Scientist: How does a binder grip a surface where greasy side chains lie among charges and polar backbone groups? That is the problem posed by this cupin domain-containing protein from Flavobacteriaceae, and our binder is a nanobody.

The target sequence is: MNKNSITDIPIKGLNVTKIFTTDSTETLLISLEKGETFPTHTSPKTTLLVVLEGKIDFHIENKIVTLAKHQCYSFEKNIEHYVTAHKNSRFLIIR

The starting nanobody is: QVQLVESGGGLVQAGGSLRLSCAASRSTFIIFFMGWYRQAPGKQRELVADINSVGITNYADSVKGRFTIARDNAKNTAYLQMNSLKPEDTAVYYCNALALDYGLEDLWGQGTQVTVSS

Folding the sequences together gives this model.
Amino acid sequence: MNKNSITDIPIKGLNVTKIFTTDSTETLLISLEKGETFPTHTSPKTTLLVVLEGKIDFHIENKIVTLAKHQCYSFEKNIEHYVTAHKNSRFLIIR
Amino acid sequence: QVQLVESGGGLVQAGGSLRLSCAASRSTFIIFFMGWYRQAPGKQRELVADINSVGITNYADSVKGRFTIARDNAKNTAYLQMNSLKPEDTAVYYCNALALDYGLEDLWGQGTQVTVSS
Repeated sequence: MNKNSITDIPIKGLNVTKIFTTDSTETLLISLEKGETFPTHTSPKTTLLVVLEGKIDFHIENKIVTLAKHQCYSFEKNIEHYVTAHKNSRFLIIR
Repeated sequence: QVQLVESGGGLVQAGGSLRLSCAASRSTFIIFFMGWYRQAPGKQRELVADINSVGITNYADSVKGRFTIARDNAKNTAYLQMNSLKPEDTAVYYCNALALDYGLEDLWGQGTQVTVSS
């Protein structure tokens, strides 16, 4: 089990880091710079998003869910979404 | 369709070196993450090394100082330089990538055998 530091990943542009993986689960760290976009995509699994710092808009199904530090949002697999950042943000994708 | 194509495996004497390559075929998509796992007979697949799109690396303790991962973003290719190879490095080595064009799903290569003889 390797030690990982979330804060060692700079918030510059868009970065996706795999911080934990098993046969059945995966946790991704997303670092998204203020004003940047995580382009439209889907998740292959039902997903929990957890904001660690910053503030994002989660765009899904023609609605916007604004999420700040420590807020969570879950969404179903295979639904298109994209993310925009109000400020430098880090969030987890757990699936 | 994107596939991961591995090369560079083979038979080598202990203390020797090999360089593995993994290329994403026909990719116009964003590849965030590339890495290498290995699996020896009767053991679970384990992480060897990985690298994100900005060059930040992570290594298993068992390979630190001996293996180096690098990435050519223009070619969507990752390289694993394996130096000072030991018999315990014998395994099938699998390339892994995380790409946007597959819904952030892990892509896996078919594996390449590395055998280190004493």

Colleague: The structures and outcomes here are all computed, and would take experiments to confirm. Numbering runs sequentially along each chain, without an antibody scheme.

At the start, the binder's CDR1 loop rests F32 on target L14 and V16, and F33 on target T17 and K18. In CDR3, L98 and L104 meet target L28, L100 lies against target F38, P39 and H41, and N96 and D106 make polar contacts with target K18.

Scientist: Taking that as the working design, what does D106F in CDR3 do?

Colleague: The mutant scores about the same, so D106 stays. Aspartate forms a salt bridge with target K18 but sits near the negative target E26. Phenylalanine instead packs against target K18, T21, E26 and L28, while the hydrogen bond to that lysine passes from binder N96 to Y37. New packing and relief of repulsion may offset the lost salt bridge.

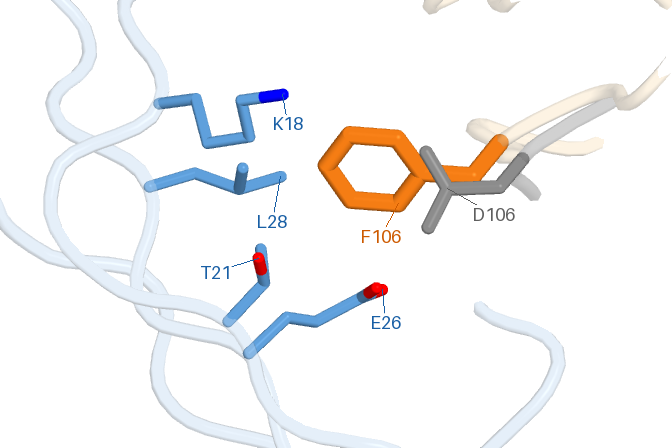
D106F beside target K18, T21, E26 and L28, with the old side chain gray, the new one orange and target residues blue. These views use one predicted model apiece and draw its polar contacts as dashes; some don't hold up in repeat predictions, and the text doesn't count them.

Scientist: What about L98A, in the same loop?

Colleague: It scores far below the working design and is dropped. Leucine rests on target L28, whereas with alanine the binder cannot be placed reliably. A methyl group is probably too short to preserve that hydrophobic contact.

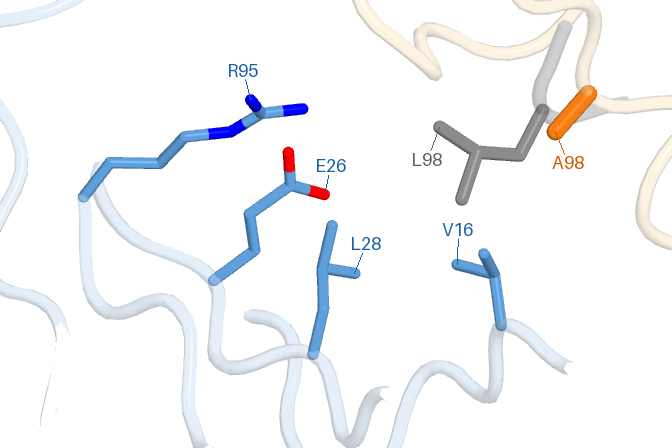
L98A with target V16, E26, L28 and R95.

Scientist: And S53N/Y102R, changing CDR2 and CDR3 together?

Colleague: The modelled interface improves greatly, and this becomes the working design. Serine only grazes target N15; asparagine packs against it and hydrogen-bonds to the backbone of target L14 and V16. Neither tyrosine nor arginine at binder position 102 holds a steady contact here. An amide suits exposed strand backbone because it can both donate and accept hydrogen bonds, though this mutant alone cannot divide the credit.

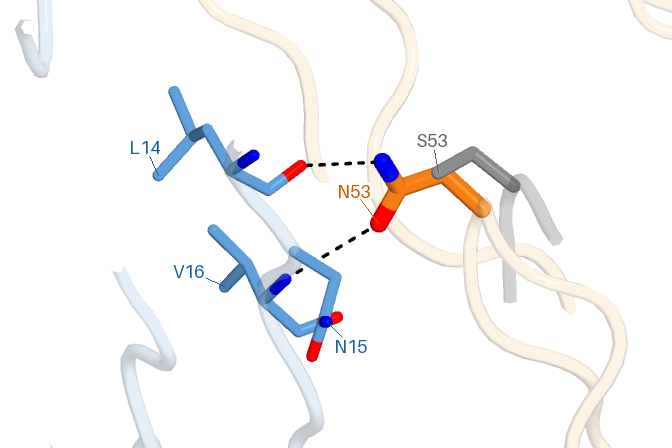
S53N with target L14, N15 and V16.

Scientist: How does L100H fare in CDR3?

Colleague: The modelled interface deteriorates sharply, so leucine remains. Histidine keeps the contacts with target P39 and H41 and adds a hydrogen bond to the backbone of target T40. However, it loses target F38, and binder E105 leaves target P44. The new bond apparently cannot repay the lost packing.

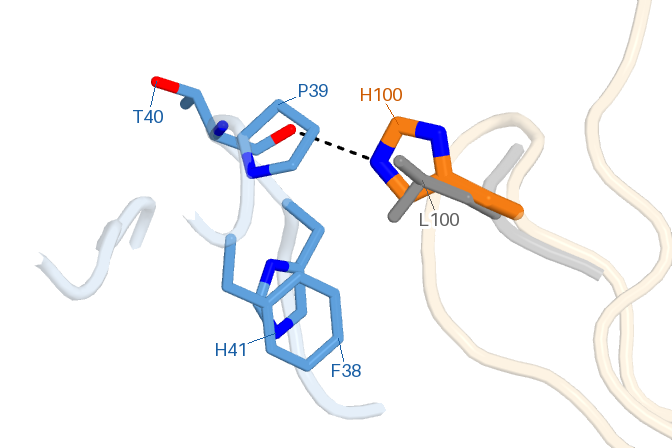
L100H with target F38, P39, T40 and H41.

Scientist: N52Q lengthens a CDR2 side chain by one carbon. What follows?

Colleague: This mutant falls far below the working design and is set aside. Asparagine packs against target T17 and hydrogen-bonds to it, while glutamine bonds to target N15 instead. Binder F33 also loses target T17, and binder N53 loses its bond to the target L14 backbone. The extra reach seems to disturb the fit along the strand.

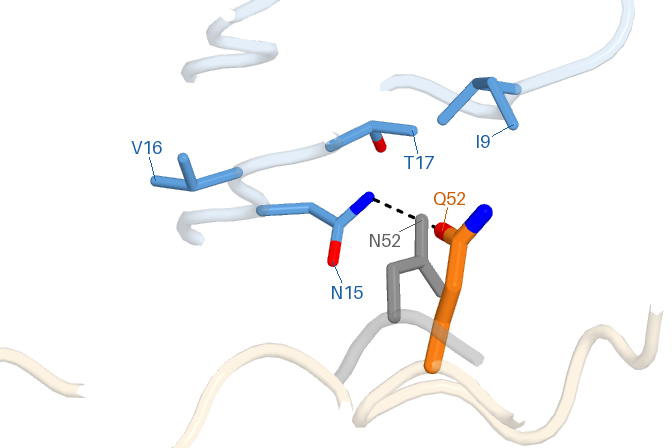
N52Q with target I9, N15, V16 and T17.

Scientist: V54I also adds a carbon in CDR2. How does it compare?

Colleague: It scores above the working design and is carried forward. Valine lies against target N15; isoleucine keeps that contact and reaches target P10 as well. Covering the nonpolar proline ring plausibly explains the gain.

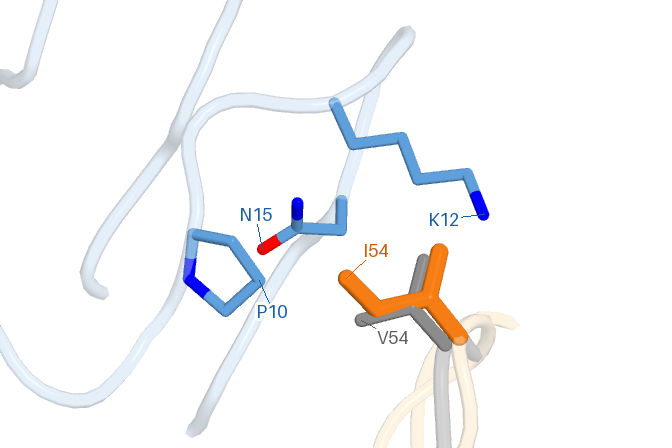
V54I with target P10, K12 and N15.

Scientist: Back in CDR3, what happens with L98F?

Colleague: The modelled interface deteriorates, and L98 is retained. Phenylalanine touches target V16 and K18 in addition to L28, but the binder shifts. Despite some new contacts elsewhere, binder F32 loses target F38, and binder F33 and N52 lose their contacts with target T17. Taken with alanine, this suggests a space that suits a medium-sized side chain.

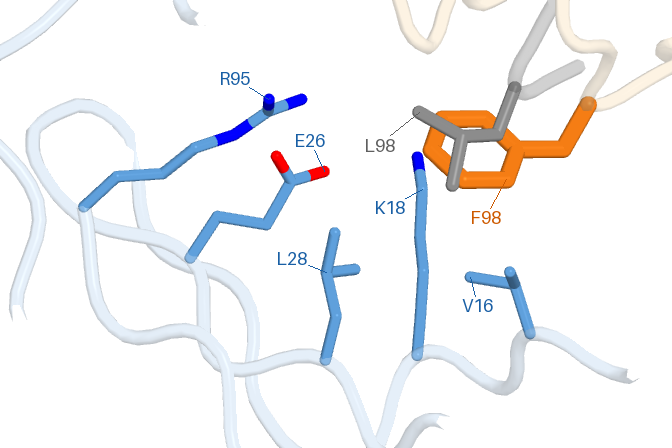
L98F with target V16, K18, E26, L28 and R95.

Scientist: What is the effect of L100T?

Colleague: Threonine scores below leucine and is not kept. In the current working design, leucine packs against target H41, which threonine hardly reaches. A shorter, more polar side chain probably covers that ring less well.

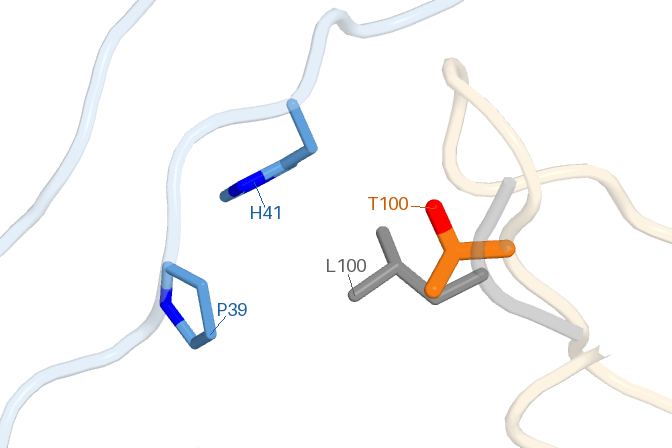
L100T with target P39 and H41.

Scientist: Suppose the CDR3 replacements L98F/D106R come together?

Colleague: The pair scores far below the working design, so neither is adopted. Arginine trades the salt bridge with target K18 for one with target E26, but approaches the positive target R95. Phenylalanine only brushes target L28 and R95. The binder shifts, its N96 losing the bond to target K18 as its D50 pairs with that lysine. Reversing the charge may simply exchange one repulsion for another, although its effect is not isolated.

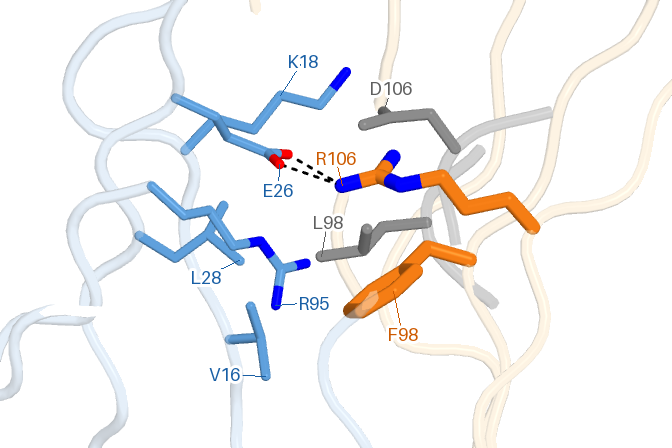
L98F/D106R with target V16, K18, E26, L28 and R95.

Scientist: And I54D/G103H, in CDR2 and CDR3?

Colleague: There is a large deterioration in the modelled interface, and both are discarded. Aspartate hydrogen-bonds to target N15 but gives up isoleucine's packing on target P10 and N15. Histidine bonds to target T42, which glycine only skimmed. Meanwhile, binder N52 and N53 lose their bonds to target T17 and L14, respectively. The new polar contacts seem poor compensation, but either replacement could be responsible.

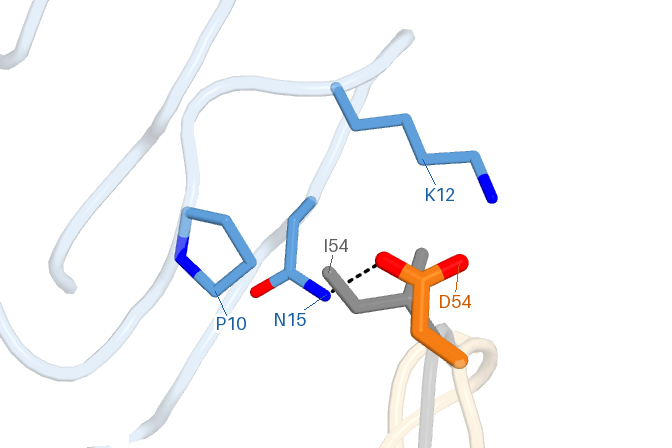
I54D with target P10, K12 and N15.

Scientist: L100E puts a negative charge in CDR3. Where does it land?

Colleague: Far below the working design, which keeps its leucine. Glutamate gives up the packing against target H41 and just grazes target P39. Binder L104 gains contact with target F38 but loses its backbone hydrogen bond with target T42. A carboxylate is costly to remove from water, and it appears to find no partner here.

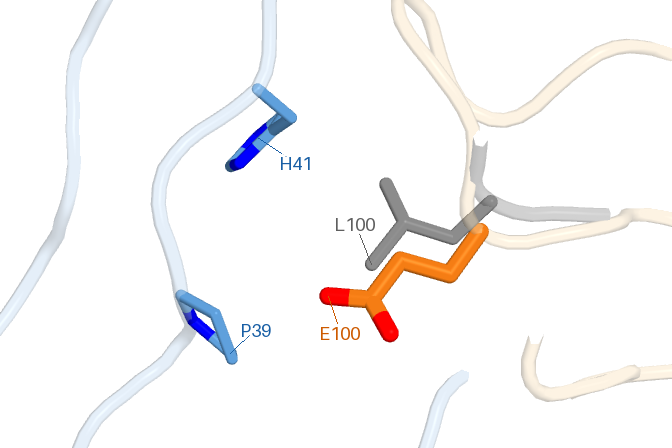
L100E with target P39 and H41.

Scientist: What about L100V at the same position?

Colleague: The mutant scores about level, and the working design stays as it is. Valine packs against target H41 as leucine does, although binder R102 loses a backbone hydrogen bond to target T42. Since valine resembles threonine in shape, their different outcomes suggest that nonpolar character matters more here than length.

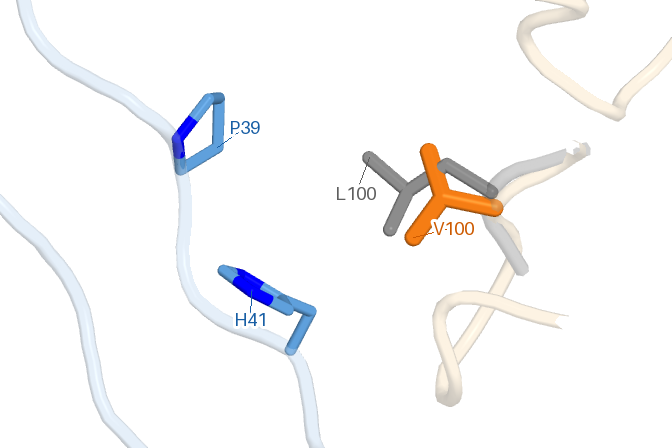
L100V with target P39 and H41.

Scientist: N53S restores the original CDR2 serine. What does that do?

Colleague: The modelled interface deteriorates greatly, so asparagine stays. Serine loses the hydrogen bonds to the backbone of target L14 and V16 and scarcely meets target N15. Nearby, binder N52 loses its bond to target T17, and binder I54 comes away from target N15. Because binder R102 is still present, this isolates the value of N53, which may also steady its neighbours.

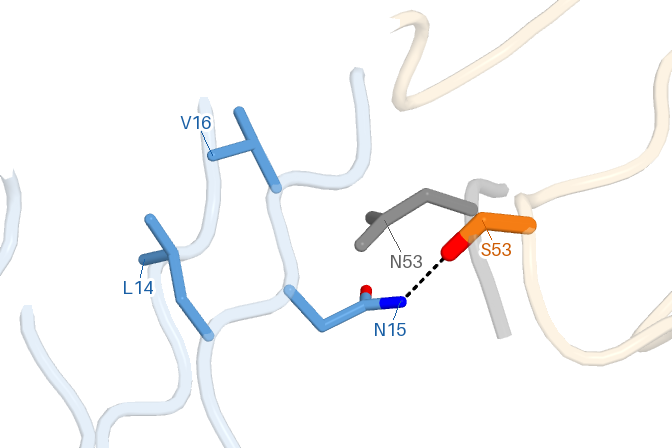
N53S with target L14, N15 and V16.

Scientist: How does I54V/L98G, spanning CDR2 and CDR3, compare?

Colleague: It scores far below the working design and goes no further. Valine loses target P10 and has only a marginal contact with target N15, while glycine has no side chain to put against target L28. Binder N53 also loses its bond to the target V16 backbone. Earlier mutants suggest that both replacements cost something, but their shares are unknown.

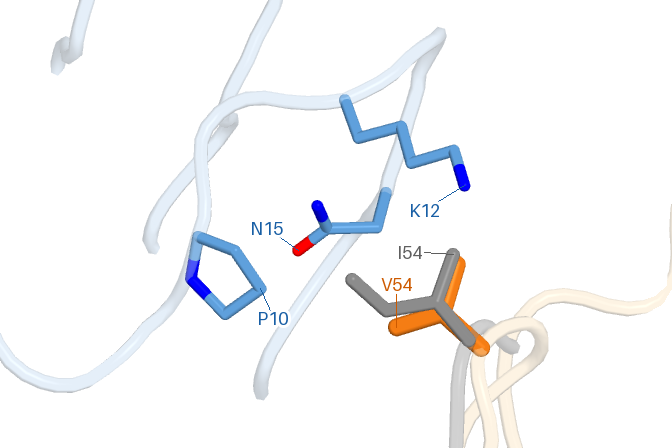
I54V with target P10, K12 and N15.

Scientist: Turning to CDR1, what comes of F33V?

Colleague: The modelled interface improves, and valine joins the working design. Phenylalanine lay against target T17 and K18; valine keeps only the lysine contact. However, binder N52 gains a hydrogen bond to the target V16 backbone, and binder L100 regains target F38. Removing the bulky ring may let the other loops settle more closely.

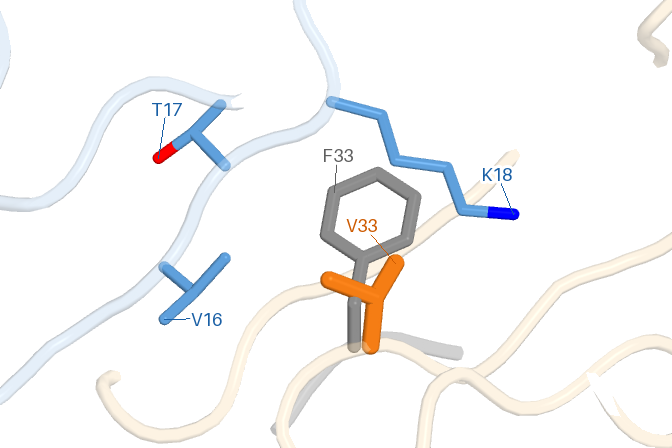
F33V with target V16, T17 and K18.

Scientist: And L104F in CDR3?

Colleague: It makes no appreciable difference to the score, so leucine remains. Both residues use their backbone to hydrogen-bond with target T42 and R95. Phenylalanine adds packing against target V16, L28, I30, F38 and H41, and the contacts do not explain why that brings no gain.

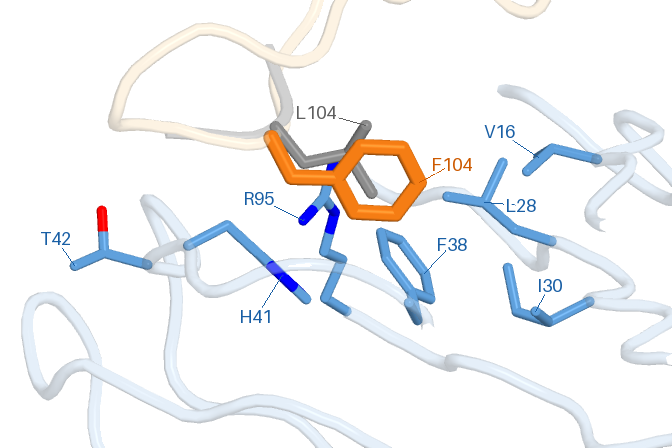
L104F with target V16, L28, I30, F38, H41, T42 and R95.

Scientist: What does I56V do in CDR2?

Colleague: The mutant roughly ties with the working design and is not carried forward. Isoleucine lightly brushes target I9 and P10, while valine rests more fully on target I9. That small adjustment seems to matter little.

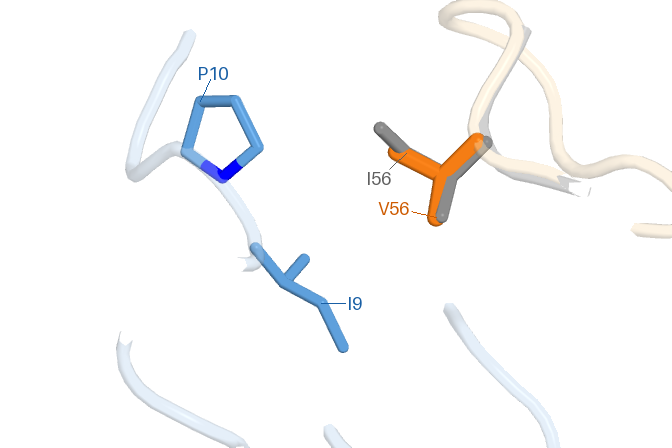
I56V with target I9 and P10.

Scientist: Which design comes out best overall?

Colleague: The one carrying F33V/S53N/V54I/Y102R. It scores far above the start, and its interface is predicted with confidence.

Its sequence is: QVQLVESGGGLVQAGGSLRLSCAASRSTFIIFVMGWYRQAPGKQRELVADINNIGITNYADSVKGRFTIARDNAKNTAYLQMNSLKPEDTAVYYCNALALDRGLEDLWGQGTQVTVSS

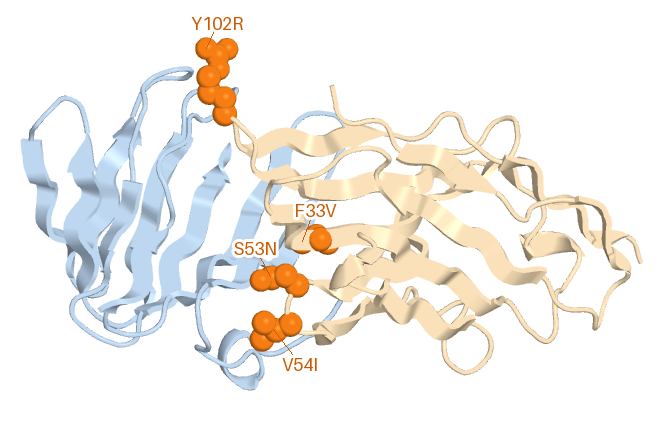
The whole final complex, with the target pale blue, the binder pale orange and side chains that differ from the start as orange spheres.

Scientist: So what does this target want from a binder?

Colleague: The predictions favor short amides along the target strand, with binder N52 bonding to target V16 and T17, and binder N53 to the backbone of target L14 and V16. Around them they favor nonpolar side chains of fitting size: isoleucine at binder position 54 to reach target P10, valine over phenylalanine at 33, leucine at 98 against target L28, and leucine or valine at 100 against target H41.

In the final model, binder F32 also covers target L14, V16 and F38, and framework R45 pairs with target D23, though no mutant tests either. Binder R102 and L104 hold target T42 backbone to backbone, with no separate evidence that arginine is needed. Position 104 accepts leucine or phenylalanine, 106 aspartate or phenylalanine, and 56 isoleucine or valine.

The predictions argue against lengthening binder N52, shortening N53, making L98 much smaller or bulkier, and putting polar or charged groups at position 100. The replacements I54D and D106R are suspect too, though each appears only in a pair. Above all, they discourage adding contacts at the expense of the hydrogen bonds between CDR2 and the target strand.